The surface that this binder covered was a largely hydrophobic face of one helix, edged by polar and charged side chains, together with a neighbouring loop and the start of another helix. It belonged to a response regulator from Verrucomicrobium, possibly a single domain of that protein, and the binder was a 71-residue minibinder. All structures and binding outcomes here came from computational prediction, and none was measured in the laboratory.

Target sequence: MPVTSFPPLDQHVVSIAVVDDHSIICAVFRSIAEDTPGLTFAWSAPDVRQGAAALQRELPDLLVVDVNLPDGSGYELARQALQEHRSLKVLVVSTNEGRVYSEQAHKAGARGFVNKNTSPDELLHAINTIRSGGTYFNPALKEPGLA

Starting binder sequence: QSEVERALAEAARETEPQAAAFGDGLDGYLFIQRVIENGTLEEIVAMFLRSSRLQRKIFRREVREHARRQQ

Backbone model:
């Protein structure tokens, strides 16, 4: 009698890095990663230059990027990181609200966008959606023709 | 250990976390940071008492980090 069993694959461990000039925001994401099975925290950086350097030393699975950094745009950091690293996934975080900002993040190649009203539970939901191959935009993108 | 750290440890032993009255979003955490940086001991403790479990954990971590930056 053949036995056809297939053990469940363990969930892939996903590393998260954060670029934000507010240490408390970086601490929120570190805590999410530490408290969630299957997530780990790689590094944080306070600006574009240090974020770019850290990416060269240690590529995370998910990069969380604030839009407004002291030395430049998080959109531009994300765009360049995605050009250099096809496997990288990006979640953009912003104080800005409205669909136009979600659409800007999507045009930069990000897999997600949330504003800073977003709770840690919703952040975890966004992270889980993205690591499963989906996208998470809040506000949601327009239907077809979003270009 | 700073006076603020001691006060928060005592508050944590004596009270339970609450639903965050000032919101549980990332903007609430930014507000916590501003209170740590600019508030009196009384203001900091008052805000801590109204904080969720996660907010309290990060509050205490950020208080330690703020004290270190004052060196």
């Amino acid at each position: 009698m053949p036995v056809t069993s297939f053990p469940p694959l363990d969930q892939h461990v996903v590393s998260i890095a954060v670029v934000d000039d507010h240490s408390i925001i970086c601490a929120v994401f570190r805590s999410i990663a530490e408290d969630t099975p299957g997530l780990t925290f790689a590094w944080s950086a306070p600006d574009v230059r240090q974020g770019a350097a850290a990416l060269q030393r240690e590529l995370p699975d998910l990069l969380v990027v604030d839009v407004n950094l002291p030395d430049g745009s998080g959109y531009e950091l994300a765009r360049q990181a995605l050009q250099e690293h096809r496997s990288l996934k990006v979640l953009v975080v912003s104080t800005n609200e409205g669909r136009v900002y979600s659409e800007q993040a999507h045009k930069a190649g990000a897999r997600g966008f949330v504003n800073k009203n977003t709770s840690p539970d919703e952040l975890l939901h966004a992270i889980n959606t993205i690591r499963s191959g989906g996208t998470y935009f809040n506000p949601a993108l327009k239907e077809p023709g979003l270009a | 250990q700073s006076e603020v750290e001691r006060a928060l440890a005592e508050a944590a032993r004596e009270t339970e976390p609450q639903a965050a009255a000032f919101g549980d979003g990332l903007d609430g955490y930014l507000f916590i940071q501003r209170v740590i940086e600019n508030g009196t001991l009384e203001e900091i403790v008052a805000m801590f008492l109204r904080s969720s479990r996660l907010q309290r954990k990060i509050f205490r971590r950020e208080v330690r980090e703020h004290a270190r930056r004052q060196q």

In the starting model, the binder's second helix brought Leu26, Tyr29, Leu30, Ile32 and Gln33 to the area around the target's Ile24, Ile25 and Val28. The backbone at binder Leu26 and Asp27 hydrogen-bonded to the backbone of the target loop containing Lys116 and Thr118. From the binder's fourth helix, Leu54 and Ile58 added nonpolar contacts, while Lys57, Arg61 and Glu62 met the polar rim. Each variant was made from the best design so far and compared with it, beginning with this starting design.

The first variant combined A21E, Y29W and E43Q, and its predicted affinity was far lower. Binder positions 21 and 43 had no lasting contact with the target before or after. At position 29, tyrosine had touched the target's Ile24, Val28 and Pro120, whereas tryptophan lost Pro120. Binder Leu26 also lost target Val28. The larger ring may have fitted poorly, although this variant did not test it alone.

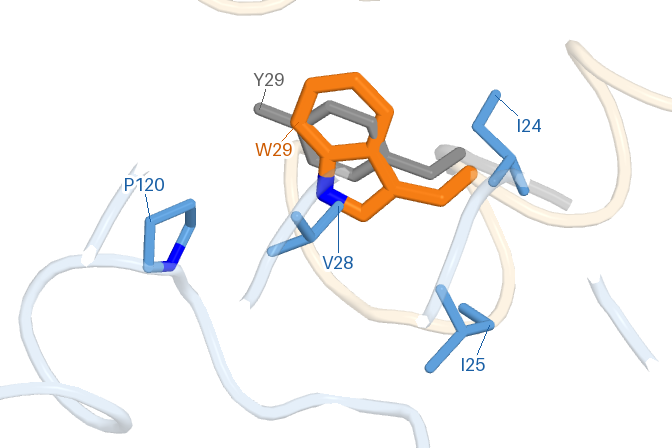
Y29W beside target Ile24, Ile25, Val28 and Pro120, with the old side chain in gray, the new one in orange and the target's residues in blue. These views use one predicted model apiece and draw its polar contacts as dashes; the text counts only contacts that most of the models share.

D24S, in the loop before the binder's second helix, left predicted affinity about the same. Aspartate and serine both merely grazed the target's Ser119 and Pro120, so the negative charge seemed to contribute little. The substitution was not kept.

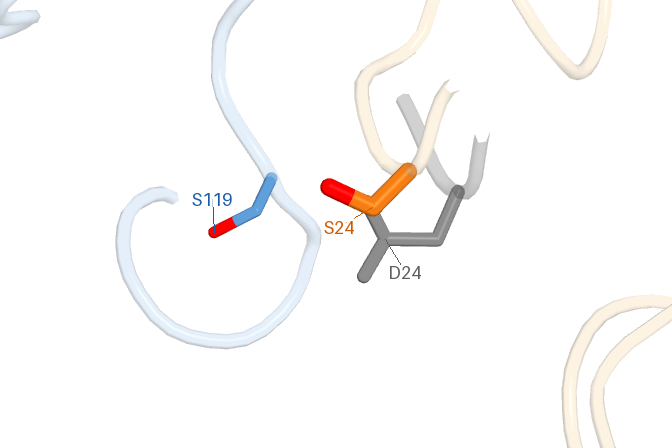
D24S near target Ser119.

With D27L, Q33F and E62Y together, the modelled interaction became much weaker. Binder Leu27 retained the backbone hydrogen bond to target Lys116. Phe33 and Tyr62 still lay against target Ile24, but the hydrogen bonds that Gln33 had made to its backbone and Glu62 to target Ser23 were gone. Added hydrophobic bulk apparently did not make up for the lost polar contacts.

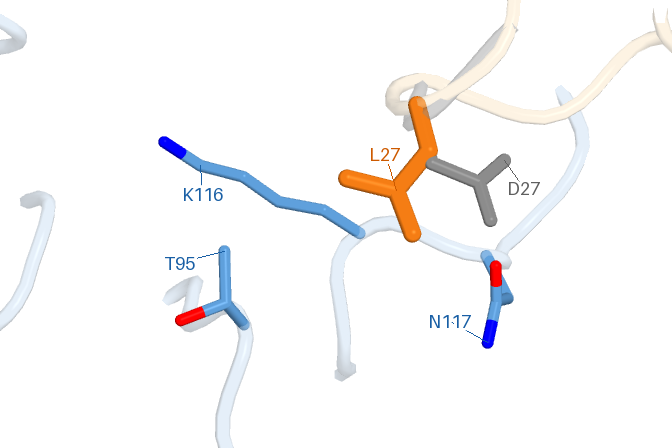
D27L with target Thr95, Lys116 and Asn117.

A variant carrying G25H, Q33L and R61K was predicted to bind far more weakly. In the binder's loop, His25 gained contact with target Asn117. Leu33, however, could not reproduce glutamine's hydrogen bond and scarcely reached target Ile24. Lys61 kept arginine's positive charge but lost its salt bridge to target Glu34, a reminder that lysine is shorter and offers fewer hydrogen-bond donors. The cost could not be assigned to any one substitution.

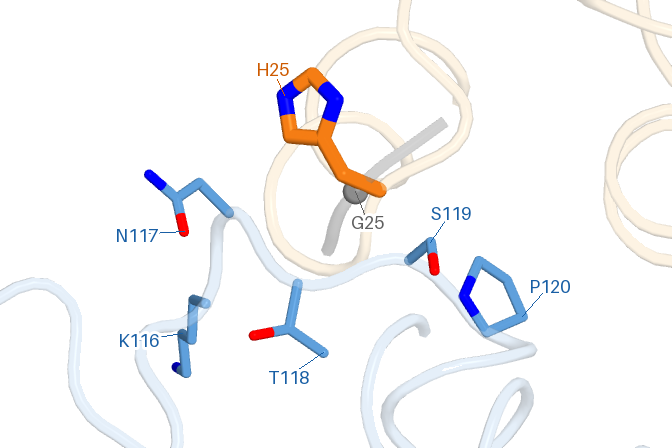
G25H alongside the target stretch from Lys116 to Pro120.

Y29R, made alone, had a strongly negative predicted effect. The model gave no reliable placement for the binder, so the new contacts could not be read. The tyrosine had rested among the target's Ile24, Val28 and Pro120, and a charged group would probably be costly to bury in such nonpolar surroundings.

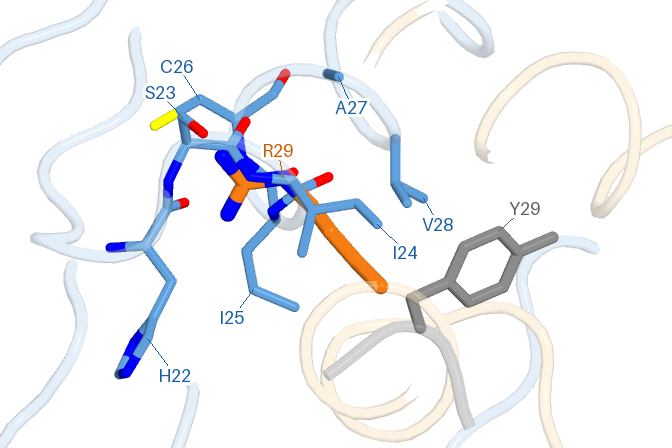
Y29R laid onto the earlier design's pose, with target residues His22 to Val28.

The combination of L26Q, L54G and R69K was predicted to be very damaging, and the binding arrangement was again uncertain. Binder Leu26 had nestled among the target's Ile25, Val28, Lys116 and Leu123, Leu54 had touched Pro120, and Arg69 had only skimmed Ser23. Making one leucine polar and replacing the other with glycine, which also tends to destabilize helices, plausibly removed much of the hydrophobic support.

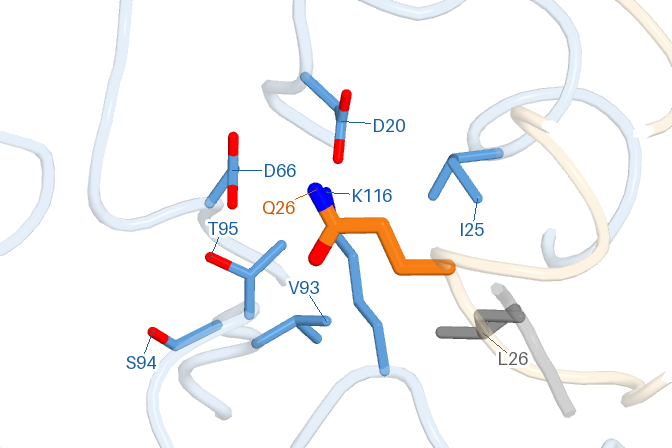
L26Q laid onto the earlier design's pose, with target residues including Ile25, Val93 and Lys116.

D27N was predicted to be tolerated, with essentially no change in affinity. The binder's asparagine preserved the backbone hydrogen bond to target Lys116 and formed a hydrogen bond with Asn117, which aspartate had simply touched. A backbone bond needs no particular side-chain charge, which may explain the indifference. The starting design remained the best so far.

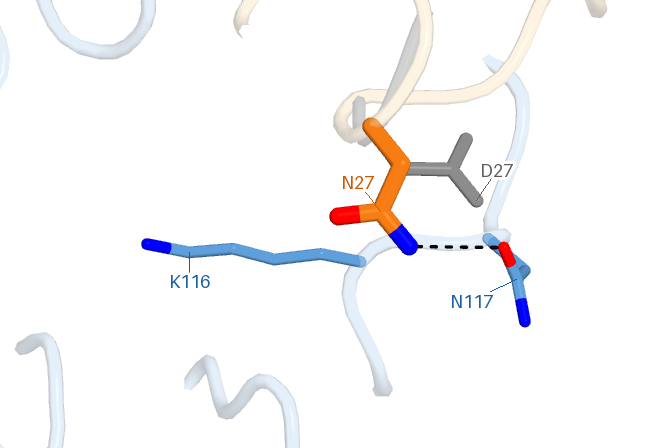
D27N beside target Lys116 and Asn117.

Next came L54F, in the binder's fourth helix, and the design was predicted to bind more tightly. Leucine had reached only the target's Pro120, while phenylalanine also met Val28 and Ser31. The broader ring probably filled space between the two target helices. Nearby, the hydrogen bond to target Ser31 passed from binder Lys57 to Arg61, and binder Arg69 gained one to target Ser23. This became the best design so far, and Phe54 was carried forward.

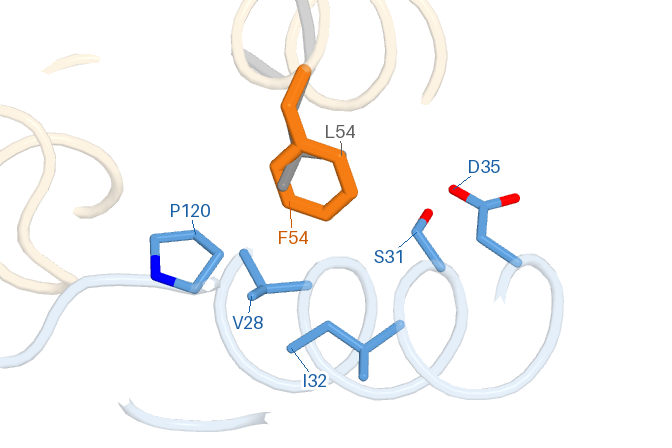
L54F among target Val28, Ser31, Ile32, Asp35 and Pro120.

When Y29W, I32Q and K57R were added to it, predicted affinity fell sharply. Binder Trp29 again missed target Pro120, and Leu26 lost target Leu123. The polar Gln32 made only faint contact with target Ile24, against which isoleucine had rested. Arg57 preserved the salt bridge to target Asp35, so the nonpolar losses looked the likelier cause, though the hydrogen bonds from binder Arg61 and Arg69 also disappeared.

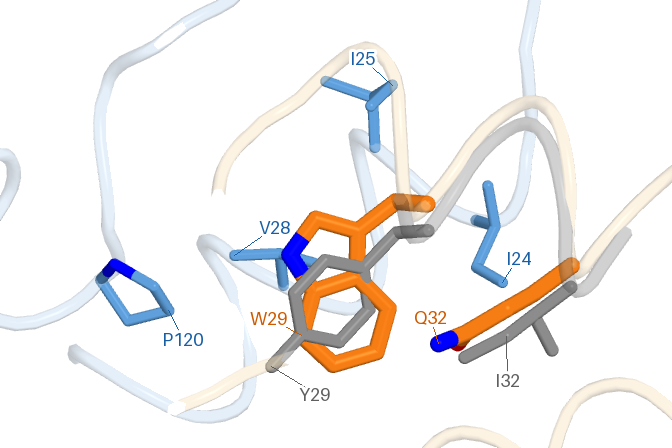
Y29W and I32Q with target Ile24, Ile25, Val28 and Pro120.

For L30E, R61L and E62D, the predicted effect was strongly negative, and no dependable model of the complex emerged. The set put a charge where binder Leu30 had covered target His22 and Ile25. It also removed the arginine that bonded to target Ser31 and Glu34, and shortened the acidic side chain that reached target Ser23. Any of these could have contributed.

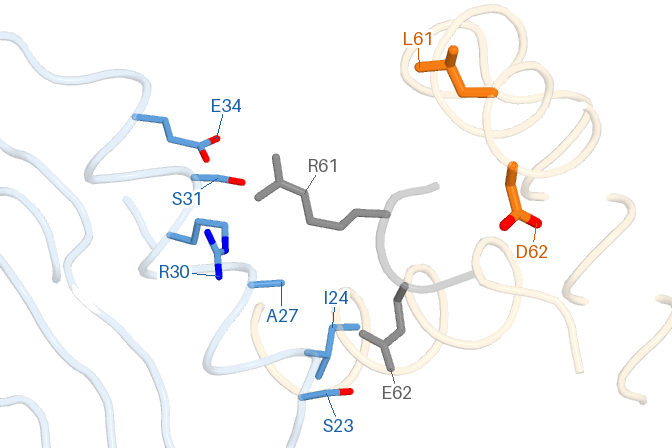
R61L and E62D laid onto the earlier design's pose, with target Ser23, Ile24, Ala27, Arg30, Ser31 and Glu34.

D24S was then tried in the design containing Phe54, and the modelled interaction was about as strong as before. Either side chain only brushed the target's Thr118, Ser119 and Pro120, as expected of a peripheral position. The best design so far kept its aspartate.

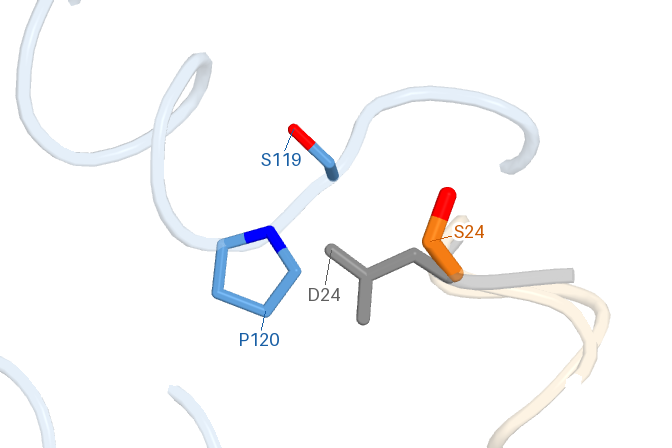
D24S near target Ser119 and Pro120.

Substituting L30Q, Q33T and R69H gave a design predicted to bind much more weakly. Binder Gln30 held on to target His22 but lost the nonpolar Ile25. The shorter Thr33 no longer bonded to the backbone of target Ile24. Binder His69 lacked arginine's hydrogen bond to target Ser23, and Glu62 lost its own. Both packing and hydrogen bonding had thus eroded around the start of the target helix.

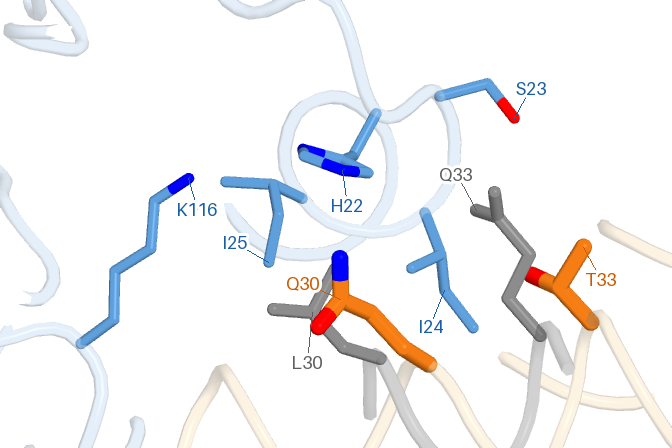
L30Q and Q33T with target His22, Ser23, Ile24, Ile25 and Lys116.

D24S, Y29F and I58V together were predicted to be advantageous. Binder Ser24 stayed peripheral, Phe29 kept tyrosine's contacts with target Ile24, Val28 and Pro120, and Val58 kept isoleucine's with target Ile24, Ala27 and Val28. The new contact was between binder Phe54 and target Ile32. Removing a hydroxyl and a methyl group may have let the surfaces settle more closely, but the contacts did not establish this. D24S had been neutral alone, which pointed to the other two without separating them. All three were carried forward in the new best design so far.

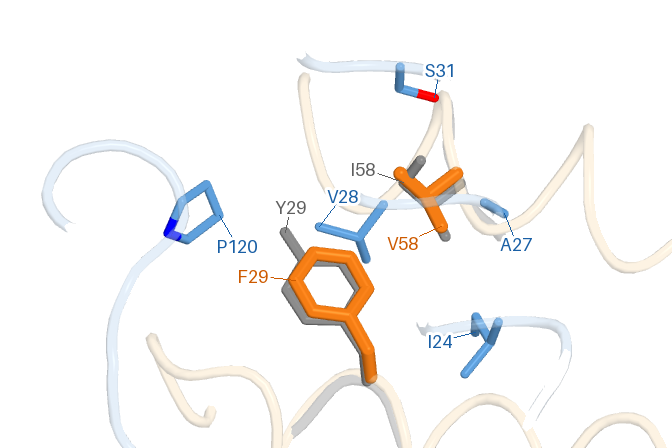
I58V and Y29F with target Ile24, Ala27, Val28, Ser31 and Pro120.

After S24E, F29Y and F54S, the modelled interaction was far weaker. Binder Glu24 remained at the margin, and Tyr29 touched the same residues as phenylalanine. Ser54, by contrast, gave up all of the ring's contacts with target Val28, Ser31, Ile32 and Pro120, and binder Arg61 lost its bond to target Ser31. Emptying that site was the most plausible cause, although the restored hydroxyl at position 29 may have contributed.

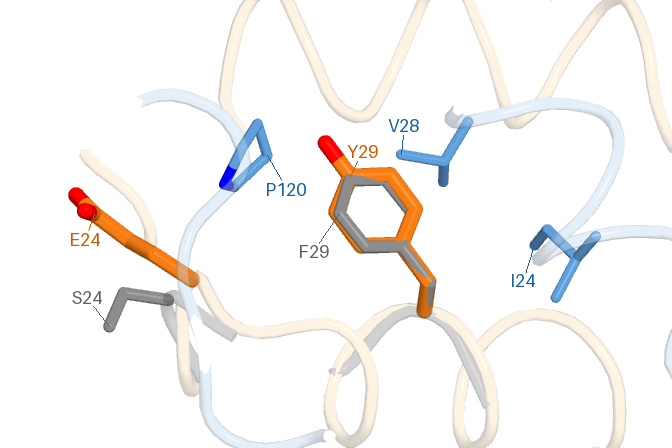
F29Y and S24E with target Ile24, Val28 and Pro120.

F29W on its own greatly lowered predicted affinity. The binder's tryptophan gained target Ile25 but lost Pro120. Its neighbours were affected too: binder Leu26 lost contact with target Leu123 and its backbone hydrogen bond to Thr118, while binder Asp27 no longer lay against target Lys116. The double ring seemed to push the binder away from the target loop, consistent with both earlier variants containing Trp29.

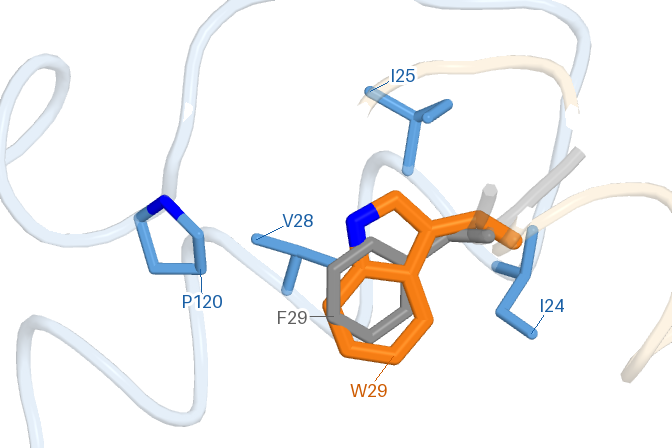
F29W with target Ile24, Ile25, Val28 and Pro120.

The variant with S24A, F54I and K57R was predicted to bind more weakly. Binder Ala24 made little contact, and Arg57 kept the salt bridge to target Asp35 while forming a hydrogen bond to Ser31, which binder Arg61 lost. Ile54 touched target Ser31 and Pro120 but fell short of Val28 and Ile32. This smaller setback than with serine fitted the idea that position 54 benefited from both hydrophobicity and reach, though other substitutions accompanied each.

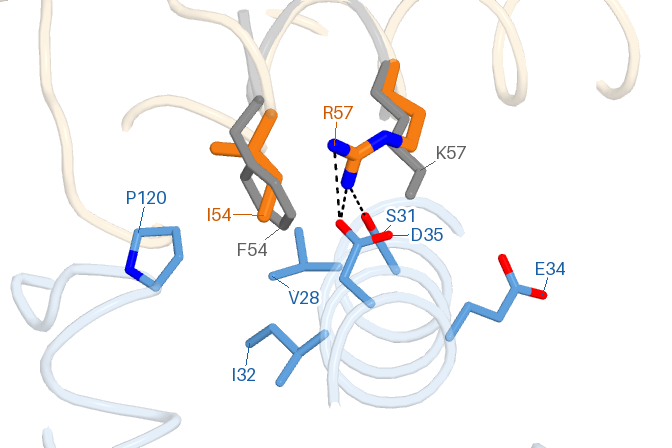
F54I and K57R with target Val28, Ser31, Ile32, Glu34, Asp35 and Pro120.

The best design overall therefore carried D24S, Y29F, L54F and I58V. Its predicted affinity was higher than that of the starting design, and its interface was modelled with confidence.

Final binder sequence: QSEVERALAEAARETEPQAAAFGSGLDGFLFIQRVIENGTLEEIVAMFLRSSRFQRKVFRREVREHARRQQ

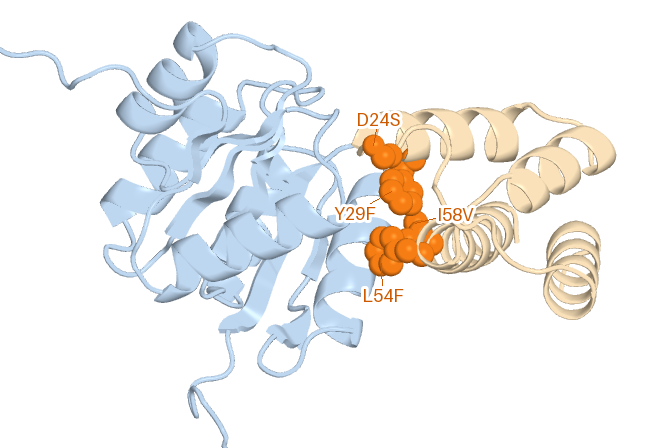
The whole final complex, with the target in pale blue, the binder in pale orange and the side chains that differ from the start as orange spheres.

For this target, the predictions favored a closely fitted nonpolar core over its Ile24, Ile25, Val28 and Pro120. On the binder, that meant leucines at 26 and 30, isoleucine at 32, a modest aliphatic residue such as valine at 58, and single aromatic rings at 29 and 54. Single substitutions gave the clearest evidence: phenylalanine was preferred to leucine at 54, while tryptophan and arginine were both strongly disfavored at 29.

Around that core, the favored designs kept backbone hydrogen bonds from binder positions 26 and 27 to the target loop. They also paired binder Gln33 with the backbone of target Ile24, Glu62 with target Ser23, Arg61 with target Ser31 and Glu34, and a positive side chain at 57 with target Asp35. Support for these pairings was less direct, since they were altered only in combination. Serine at binder position 24 and asparagine at 27 were tolerated. The predictions argued against polar or charged residues in the core, excess bulk at 29, a small side chain at 54, and replacing the rim's hydrogen-bonding side chains with shorter or nonpolar ones.